# Editing a minibinder against an archaeal DNase

The target is a DNase, a DNA-cleaving enzyme, from the Methanobacteriaceae. The site spans helices and loops rich in lysine and arginine, with a few hydrophobic side chains among them. All structures and binding outcomes here are computational predictions, and none is an experimental measurement.

Target sequence: MIDAHCHLNFPIFDNTRDEIIKNTKPEFKFLIDSGASYESNERSLTLSQSDKNFIKTTMGYHPEYTGKDNKETINKTINQIIDNLDNIQAIGEIGLDFSKERSENELKRQHTVFEKLLTIATEHDMPIVLHVRNAEQHALDIVKKYTEIPNVIFHCFSGTKETAMEAVDYGYYISFATNALFSKKHKKNIKKVPLENMLTETDSPYLSPIKEENNQPLNIRKTIERIERTKNIDFIDIEKQTEQNAKTVYNL

The starting minibinder, 64 residues long: GYYYFFQITMEAMDNLDDDDDSDDPELDALQDQLQDLQLYGDPNDPAYDAEAESILRQILRLLQ

Predicted complex (target, then binder):
């Protein structure tokens, strides 16, 4: 199994991280731990360096921050990503978040930083991992113009099946999180998206299928079982294909 | 409480027909609200469980 997107670097895991990793290793090929801010990018890189064969990292800049951070913080975070391209598997998570009320200025700033990071990914031949909320088709319409980006991943995809299938037609990957266990929309997307374009993730600590527990990478098994039931494909075939998909998109 | 409604909602969602391709925009909106709470809410805030329970009750009413 693999987890294509988690935040084991977050401080909430400081007392449990080592045990989670120990329990995960026997069943997993690798984990992709993800940053989303200057601080979490540093923590994710440190975590990956402590276990290079098992934990890989991405560095990103979440639109929740890009819409609100000052220019100095934006420049510092973008430079951090550029300075670490040789140490990361993708630029991510990056993108657009149109959830909640946001000013025109916040939305404009999200777009400016998003397109700058897409340009950097193009120039440096880097895969990208997208965070998109209430903007899936809009983000796809932007990203599809950057034809030289080698791999595009829609992390925790929550868009329509039509948007998912257009992304697939561009060769992009759709990642399903554990909220697919309790979401009709995500089940419908699982049914439509070909297995060859799928990834599985937990987004740990978020989206736990177990009340009062932080999510963790071992819950990937539950997501694969959901895909098995929905697509009527054997667990082993889903596991092998999603492992191979993750190796392909992250150049592993 | 929140734990009770979470378990019932999980069971109801798991029992949905996997071949049902119908659009459910009201259900989708409530599930998006629940996902936003799970991503951006503070589970240590006393209001968190109450908000989560309110969303889950509305989801269950639609699944009847």
């Amino acid at each position: 199994m693999i987890d294509a997107h988690c935040h084991l670097n977050f401080p909430i895991f400081d007392n449990t991280r080592d045990e989670i990793i120990k329990n995960t290793k026997p069943e997993f090929k690798f984990l992709i731990d993800s940053g989303a801010s200057y601080e979490s990018n540093e923590r994710s890189l440190t975590l990956s360096q402590s276990d290079k064969n098992f934990i890989k990292t991405t560095m990103g800049y979440h639109p929740e921050y890009t819409g609100k951070d000052n220019k100095e913080t934006i420049n510092k975070t973008i430079n951090q990503i550029i300075d670490n391209l040789d140490n990361i598997q993708a630029i991510g998570e990056i993108g657009l978040d149109f959830s909640k009320e946001r000013s025109e200025n916040e939305l404009k700033r999200q777009h400016t930083v998003f397109e700058k990071l897409l340009t950097i990914a193009t120039e440096h031949d880097m895969p990208i991992v997208l965070h998109v909320r209430n903007a899936e088709q809009h983000a796809l319409d932007i990203v599809k113009k950057y034809t030289e980006i080698p791999n595009v991943i829609f992390h925790c995809f929550s868009g329509t099946k039509e948007t998912a299938m257009e992304a697939v037609d561009y060769g992009y990957y759709i990642s399903f999180a554990t909220n697919a266990l309790f979401s009709k929309k995500h089940k419908k997307n699982i049914k439509k998206v070909p297995l060859e374009n799928m990834l599985t993730e937990t987004d740990s600590p978020y989206l736990s299928p177990i009340k009062e527990e932080n999510n963790q990478p071992l819950n990937i098994r539950k997501t694969i079982e959901r895909i098995e039931r929905t697509k009527n494909i054997d667990f082993i075939d889903i596991e092998k294909q999603t492992e191979q998909n993750a190796k392909t998109v992250y150049n592993l | 409480g929140y734990y009770y409604f979470f378990q019932i909602t999980m069971e109801a969602m798991d029992n949905l027909d996997d071949d049902d391709d119908s659009d459910d925009p009201e259900l989708d909106a409530l599930q998006d609200q629940l996902q936003d709470l799970q991503l951006y809410g503070d589970p240590n805030d006393p209001a968190y469980d109450a908000e989560a329970e309110s969303i889950l009750r509305q989801i269950l009413r639609l699944l009847q």

The binder meets the site with two helices and the acidic loop between them. Helix 1 lies against the target's F182, P209 and K211, the loop faces target lysines including K184 and K188, and helix 2 runs toward the target's R133 and K100. Each step edits the best design so far, called the parent, and is compared with it.

1. Y2A/D32L changes both helices. The binder's Y2 rests against the target's K211, and its D32 forms a salt bridge with the target's K185. The prediction is impaired binding, so the parent stays. A2 has no lasting contact, and L32 only grazes the target's R133. Losing either the packing or the charge pair could explain the decline.

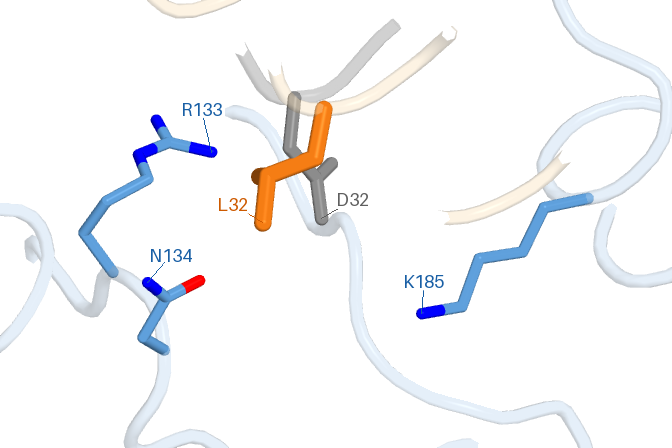
D32L near the target's R133, N134 and K185, with the old side chain gray, the new one orange and target residues blue. Dashes in these pictures mark polar contacts in a single prediction; some don't hold up in repeat predictions, and the text doesn't count them.

2. Y3W/M10N alters helix 1, where Y3 leans on the target's K211 and M10 on the target's F182. Introducing the pair is predicted to leave binding about the same, and neither edit is kept. W3 reaches the target's I210 as well as K211, while N10 still touches F182. Both edits may be harmless, or their effects may cancel.

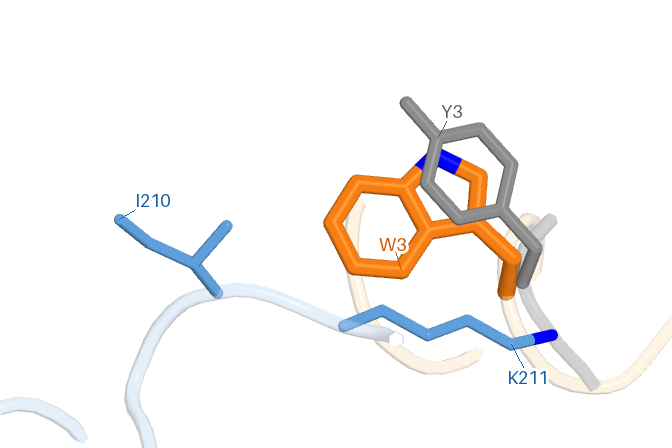
Y3W beside the target's I210 and K211.

3. The binder is changed by M13Y/D24Y. M13, in helix 1, lies along the target's F182, S183 and K184, and the loop's D24 pairs with that same lysine. What follows for predicted binding is impairment, and the parent stands. Y13 keeps the methionine's contacts, but Y24 finds no steady partner, and the binder's Q31 loses its hydrogen bond to the K184 backbone. A looser hold around K184 is a plausible cause, though either edit could contribute.

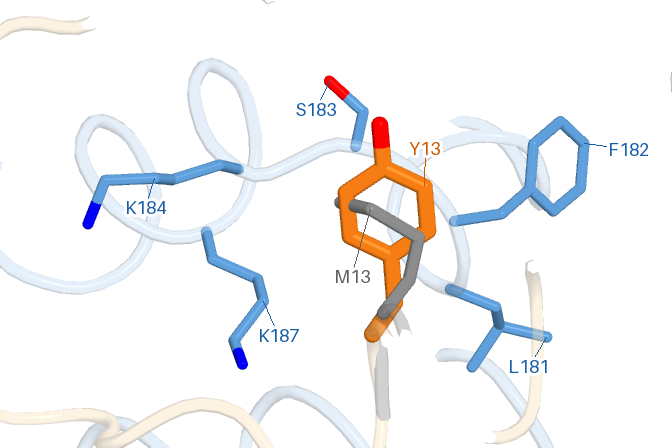
M13Y with the target's F182, S183, K184 and K187.

4. Q7Y/D19N replaces a helix 1 glutamine that has no stable target contact and a loop aspartate that pairs with the target's K191. The computed binding call is a gain, and both edits enter the parent. Y7 hydrogen bonds to the target's E212 and the backbone of K211, while N19 holds K191 through a hydrogen bond. Putting an idle position to work probably helps, but neither edit is tested alone.

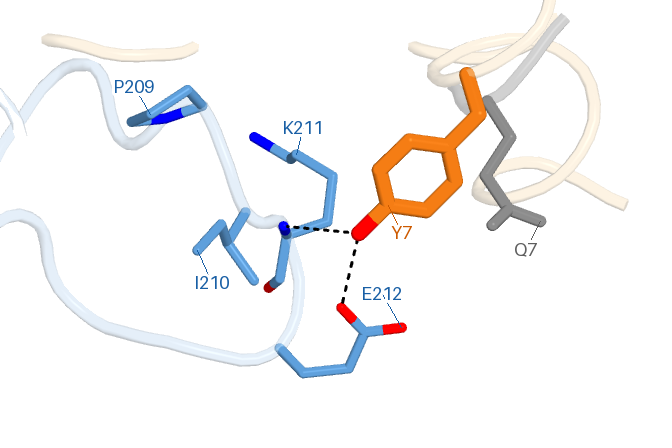
Q7Y beside the target's P209, I210, K211 and E212.

5. L34I/Y40K edits helix 2. L34 makes no lasting contact, whereas Y40 hydrogen bonds to the target's D97 and H131 and rests on its K100. The model reports impaired binding, so both edits are dropped. I34 stays unengaged. K40 forms a salt bridge with D97 but gives up H131 and sits near the target's R102, where repulsion may outweigh the new pairing.

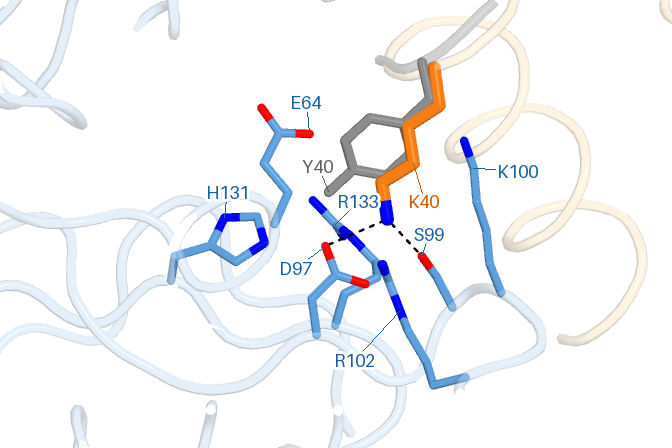
Y40K among the target's D97, S99, K100, R102 and H131.

6. Y2R/Y40D removes two tyrosines, one against the target's K211 and the other at its D97, K100 and H131. Introducing these edits is expected to leave binding roughly intact, and the parent is unchanged. R2 has no steady partner, while D40 forms salt bridges with the target's K100 and R133. An acid seems to suit these basic neighbours, perhaps making up for the lost tyrosine contacts.

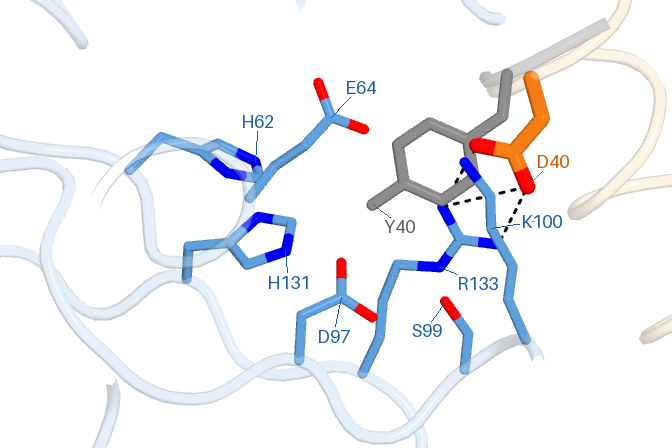
Y40D with the target's D97, K100, H131 and R133.

7. The binder is changed by D18N alone. In the parent, this loop aspartate pairs with the target's K187 and R226 and touches its T230. The predicted result is weaker binding, and the edit is discarded. N18 holds no stable contact, the binder shifts, and its Y2, Y3 and F6 all come off the target's K211. The charge appears to help position this parent on the site.

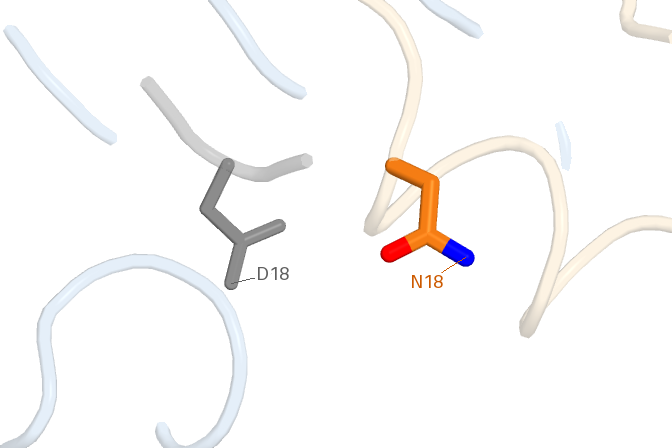
D18N, with the old binder laid onto the new pose and no target residue close enough to draw.

8. M10E puts an acid in helix 1, where methionine lies against the target's F182 and P209. The computed call is a loss, so M10 stays. E10 makes no lasting contact, and the binder's F6 also leaves P209. Since neutral asparagine keeps touching F182 in step 2, the likely problem is the cost of placing a charge against a hydrophobic surface.

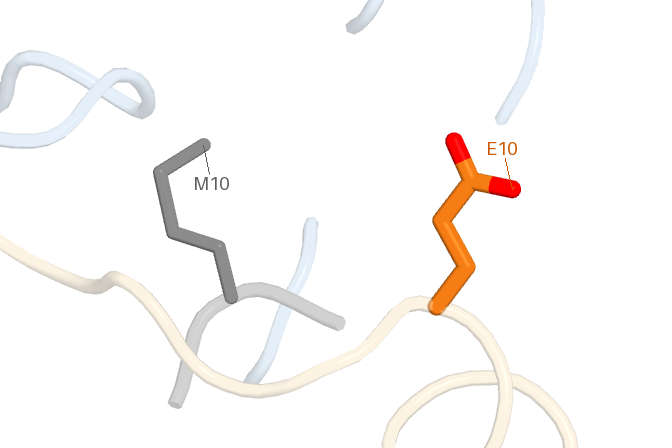
M10E, with the old binder overlaid on the new pose and no target residue near enough to show.

9. F6V/S22A shrinks two side chains. F6, in helix 1, sits on the target's P209 and K211, and the loop's S22 hydrogen bonds to the target's K184 and K188. Modelled binding is severely impaired, and the parent is retained. V6 touches the target's F182 instead, and the binder's Y7 loses its bond to K211. A22 keeps only the backbone bond to K188. Valine may be too short to seat helix 1, though the missing serine hydroxyl could matter too.

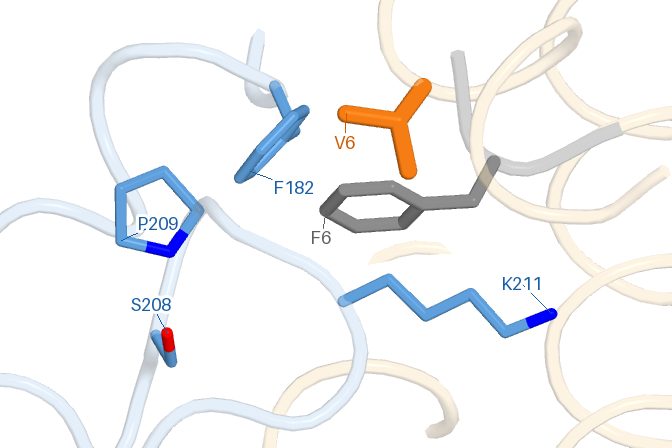
F6V near the target's F182, P209 and K211.

10. Y3W/L34Y enlarges a residue in each helix. Y3 touches the target's K211 and E212, while L34 has no steady partner. Introducing the pair is predicted to raise binding, and both edits are carried forward. W3 lies against the target's I210 and K211, and Y34 reaches the target's F182. The neutral result with Y3W in step 2 hints that the new aromatic contact at 34 matters, but that step has a different parent and partner edit, so the credit remains shared.

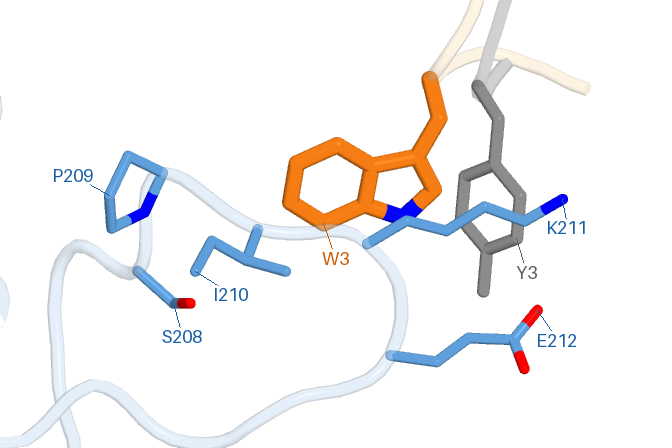
Y3W beside the target's P209, I210, K211 and E212.

11. The binder is changed by Q35W/Y40K in helix 2. Q35 hydrogen bonds to the target's R133, S158 and N179, and Y40 to the target's D97 and H131. What follows is a predicted impairment, and neither edit is kept. W35 trades its hydrogen bonds for packing against the target's N179, F182 and L207. K40 bonds to the target's S99 and still touches K100. The lost polar network probably costs something, as may the lysine, which also appears in step 5.

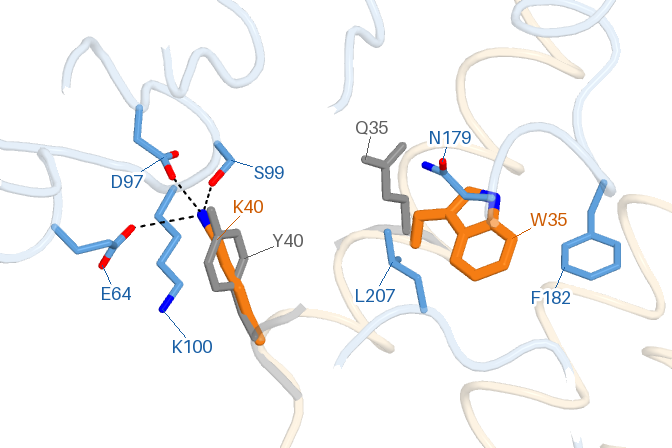
Q35W/Y40K with the target's D97, S99, K100, N179, F182 and L207.

12. M13I revisits the helix 1 methionine that covers the target's F182, S183 and K184 and bonds through its backbone to K187. The model gives improved binding, and I13 joins the parent. It keeps the same contacts, so these do not explain the gain. In the binder's loop, D21 and D23 gain salt bridges to the target's K192 and K161 respectively, while N19 loses its bond to the target's K191. The stiffer, branched side chain may settle the neighbouring loop more favorably.

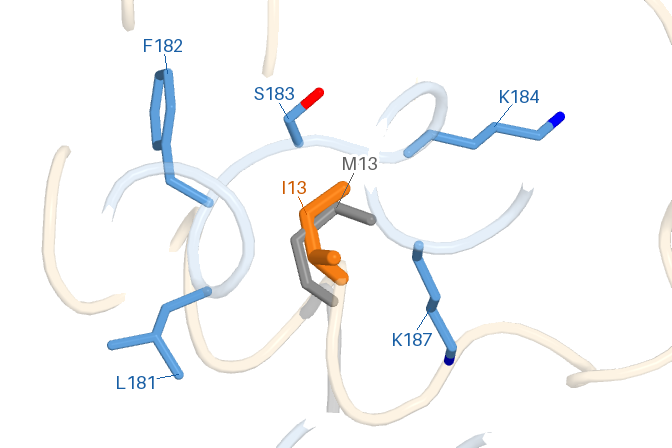
M13I against the target's F182, S183, K184 and K187.

13. D18N/L39E changes the loop aspartate, now paired only with the target's K187, and a helix 2 leucine resting on the target's Y206 and L207. Introducing both should, by prediction, leave binding much as it is, so the parent stays. N18 hydrogen bonds to the target's K187 and the backbone of R229 and T230. E39 pairs with the target's R133 but approaches its acidic D203. Unlike in step 7, the asparagine finds partners, which may explain the tolerance, although E39 could also be compensating.

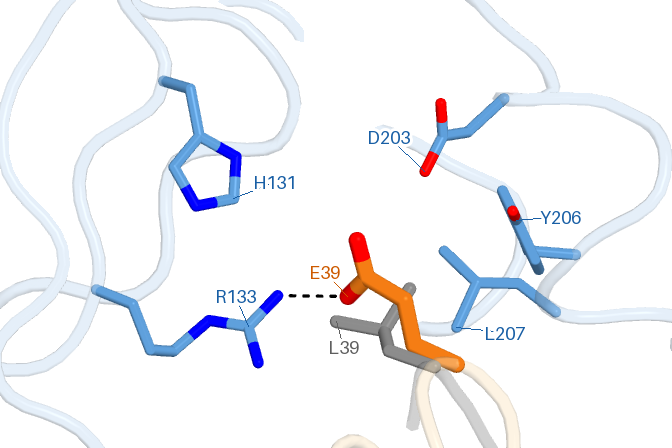
L39E among the target's R133, D203, Y206 and L207.

14. The binder is changed by F6Y, adding a hydroxyl to the helix 1 ring that now touches the target's F182 and P209. There is no clear net effect on computed binding, and F6 remains. Y6 keeps both contacts, which suggests that the ring does the work and the hydroxyl adds little.

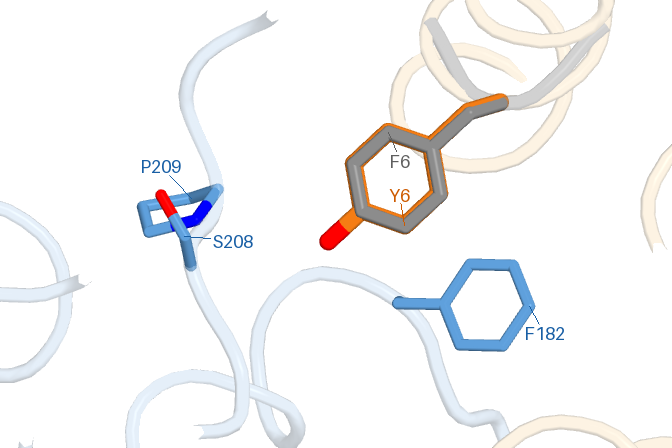
F6Y beside the target's F182, S208 and P209.

15. Q38M replaces a helix 2 glutamine that leans on the target's L207. The predicted call is essentially no change, and the edit is left out. M38 touches the target's F182 as well as L207, but the binder's S22 and Q31 lose hydrogen bonds to the target's K184 and S183 respectively. The extra packing may simply offset those losses.

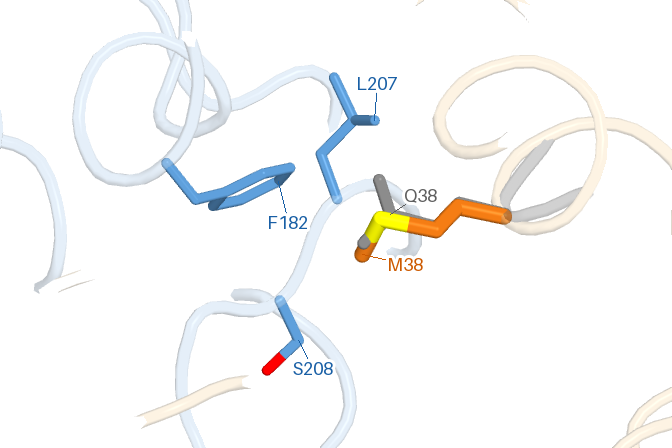
Q38M near the target's F182, L207 and S208.

The best design is the one from step 12, carrying Y3W/Q7Y/M13I/D19N/L34Y. Its predicted binding is far better than the starting design's, and its interface is modelled with confidence.

Final sequence: GYWYFFYITMEAIDNLDDNDDSDDPELDALQDQYQDLQLYGDPNDPAYDAEAESILRQILRLLQ

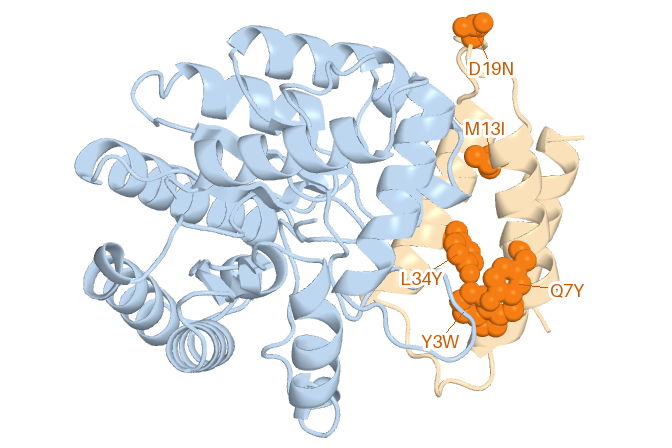
The whole final complex, with the target pale blue, the binder pale orange and the side chains that differ from the start as orange spheres.

The predictions favor a binder that surrounds the target's F182 with uncharged, largely hydrophobic side chains: an aromatic ring at binder position 6, methionine at 10, isoleucine at 13 and tyrosine at 34. The binder's W3 and Y7 extend the interface along the target loop around K211. Of the retained edits, only M13I is shown to help on its own.

Around that core, the favored design meets the target's lysines and arginines with acids at binder positions 14, 18, 20, 21, 23, 24, 32 and 36, though several of these are never varied. It also keeps the hydrogen bonds of its Q31, Q35 and Y40, with aspartate apparently tolerated at 40.

The predictions argue most directly against an acid at binder position 10, and against neutralizing D18 unless the replacement finds partners of its own. Paired edits also advise caution about shrinking the binder's F6 or S22, removing the acids at 24 or 32, or placing tryptophan at 35 or lysine at 40.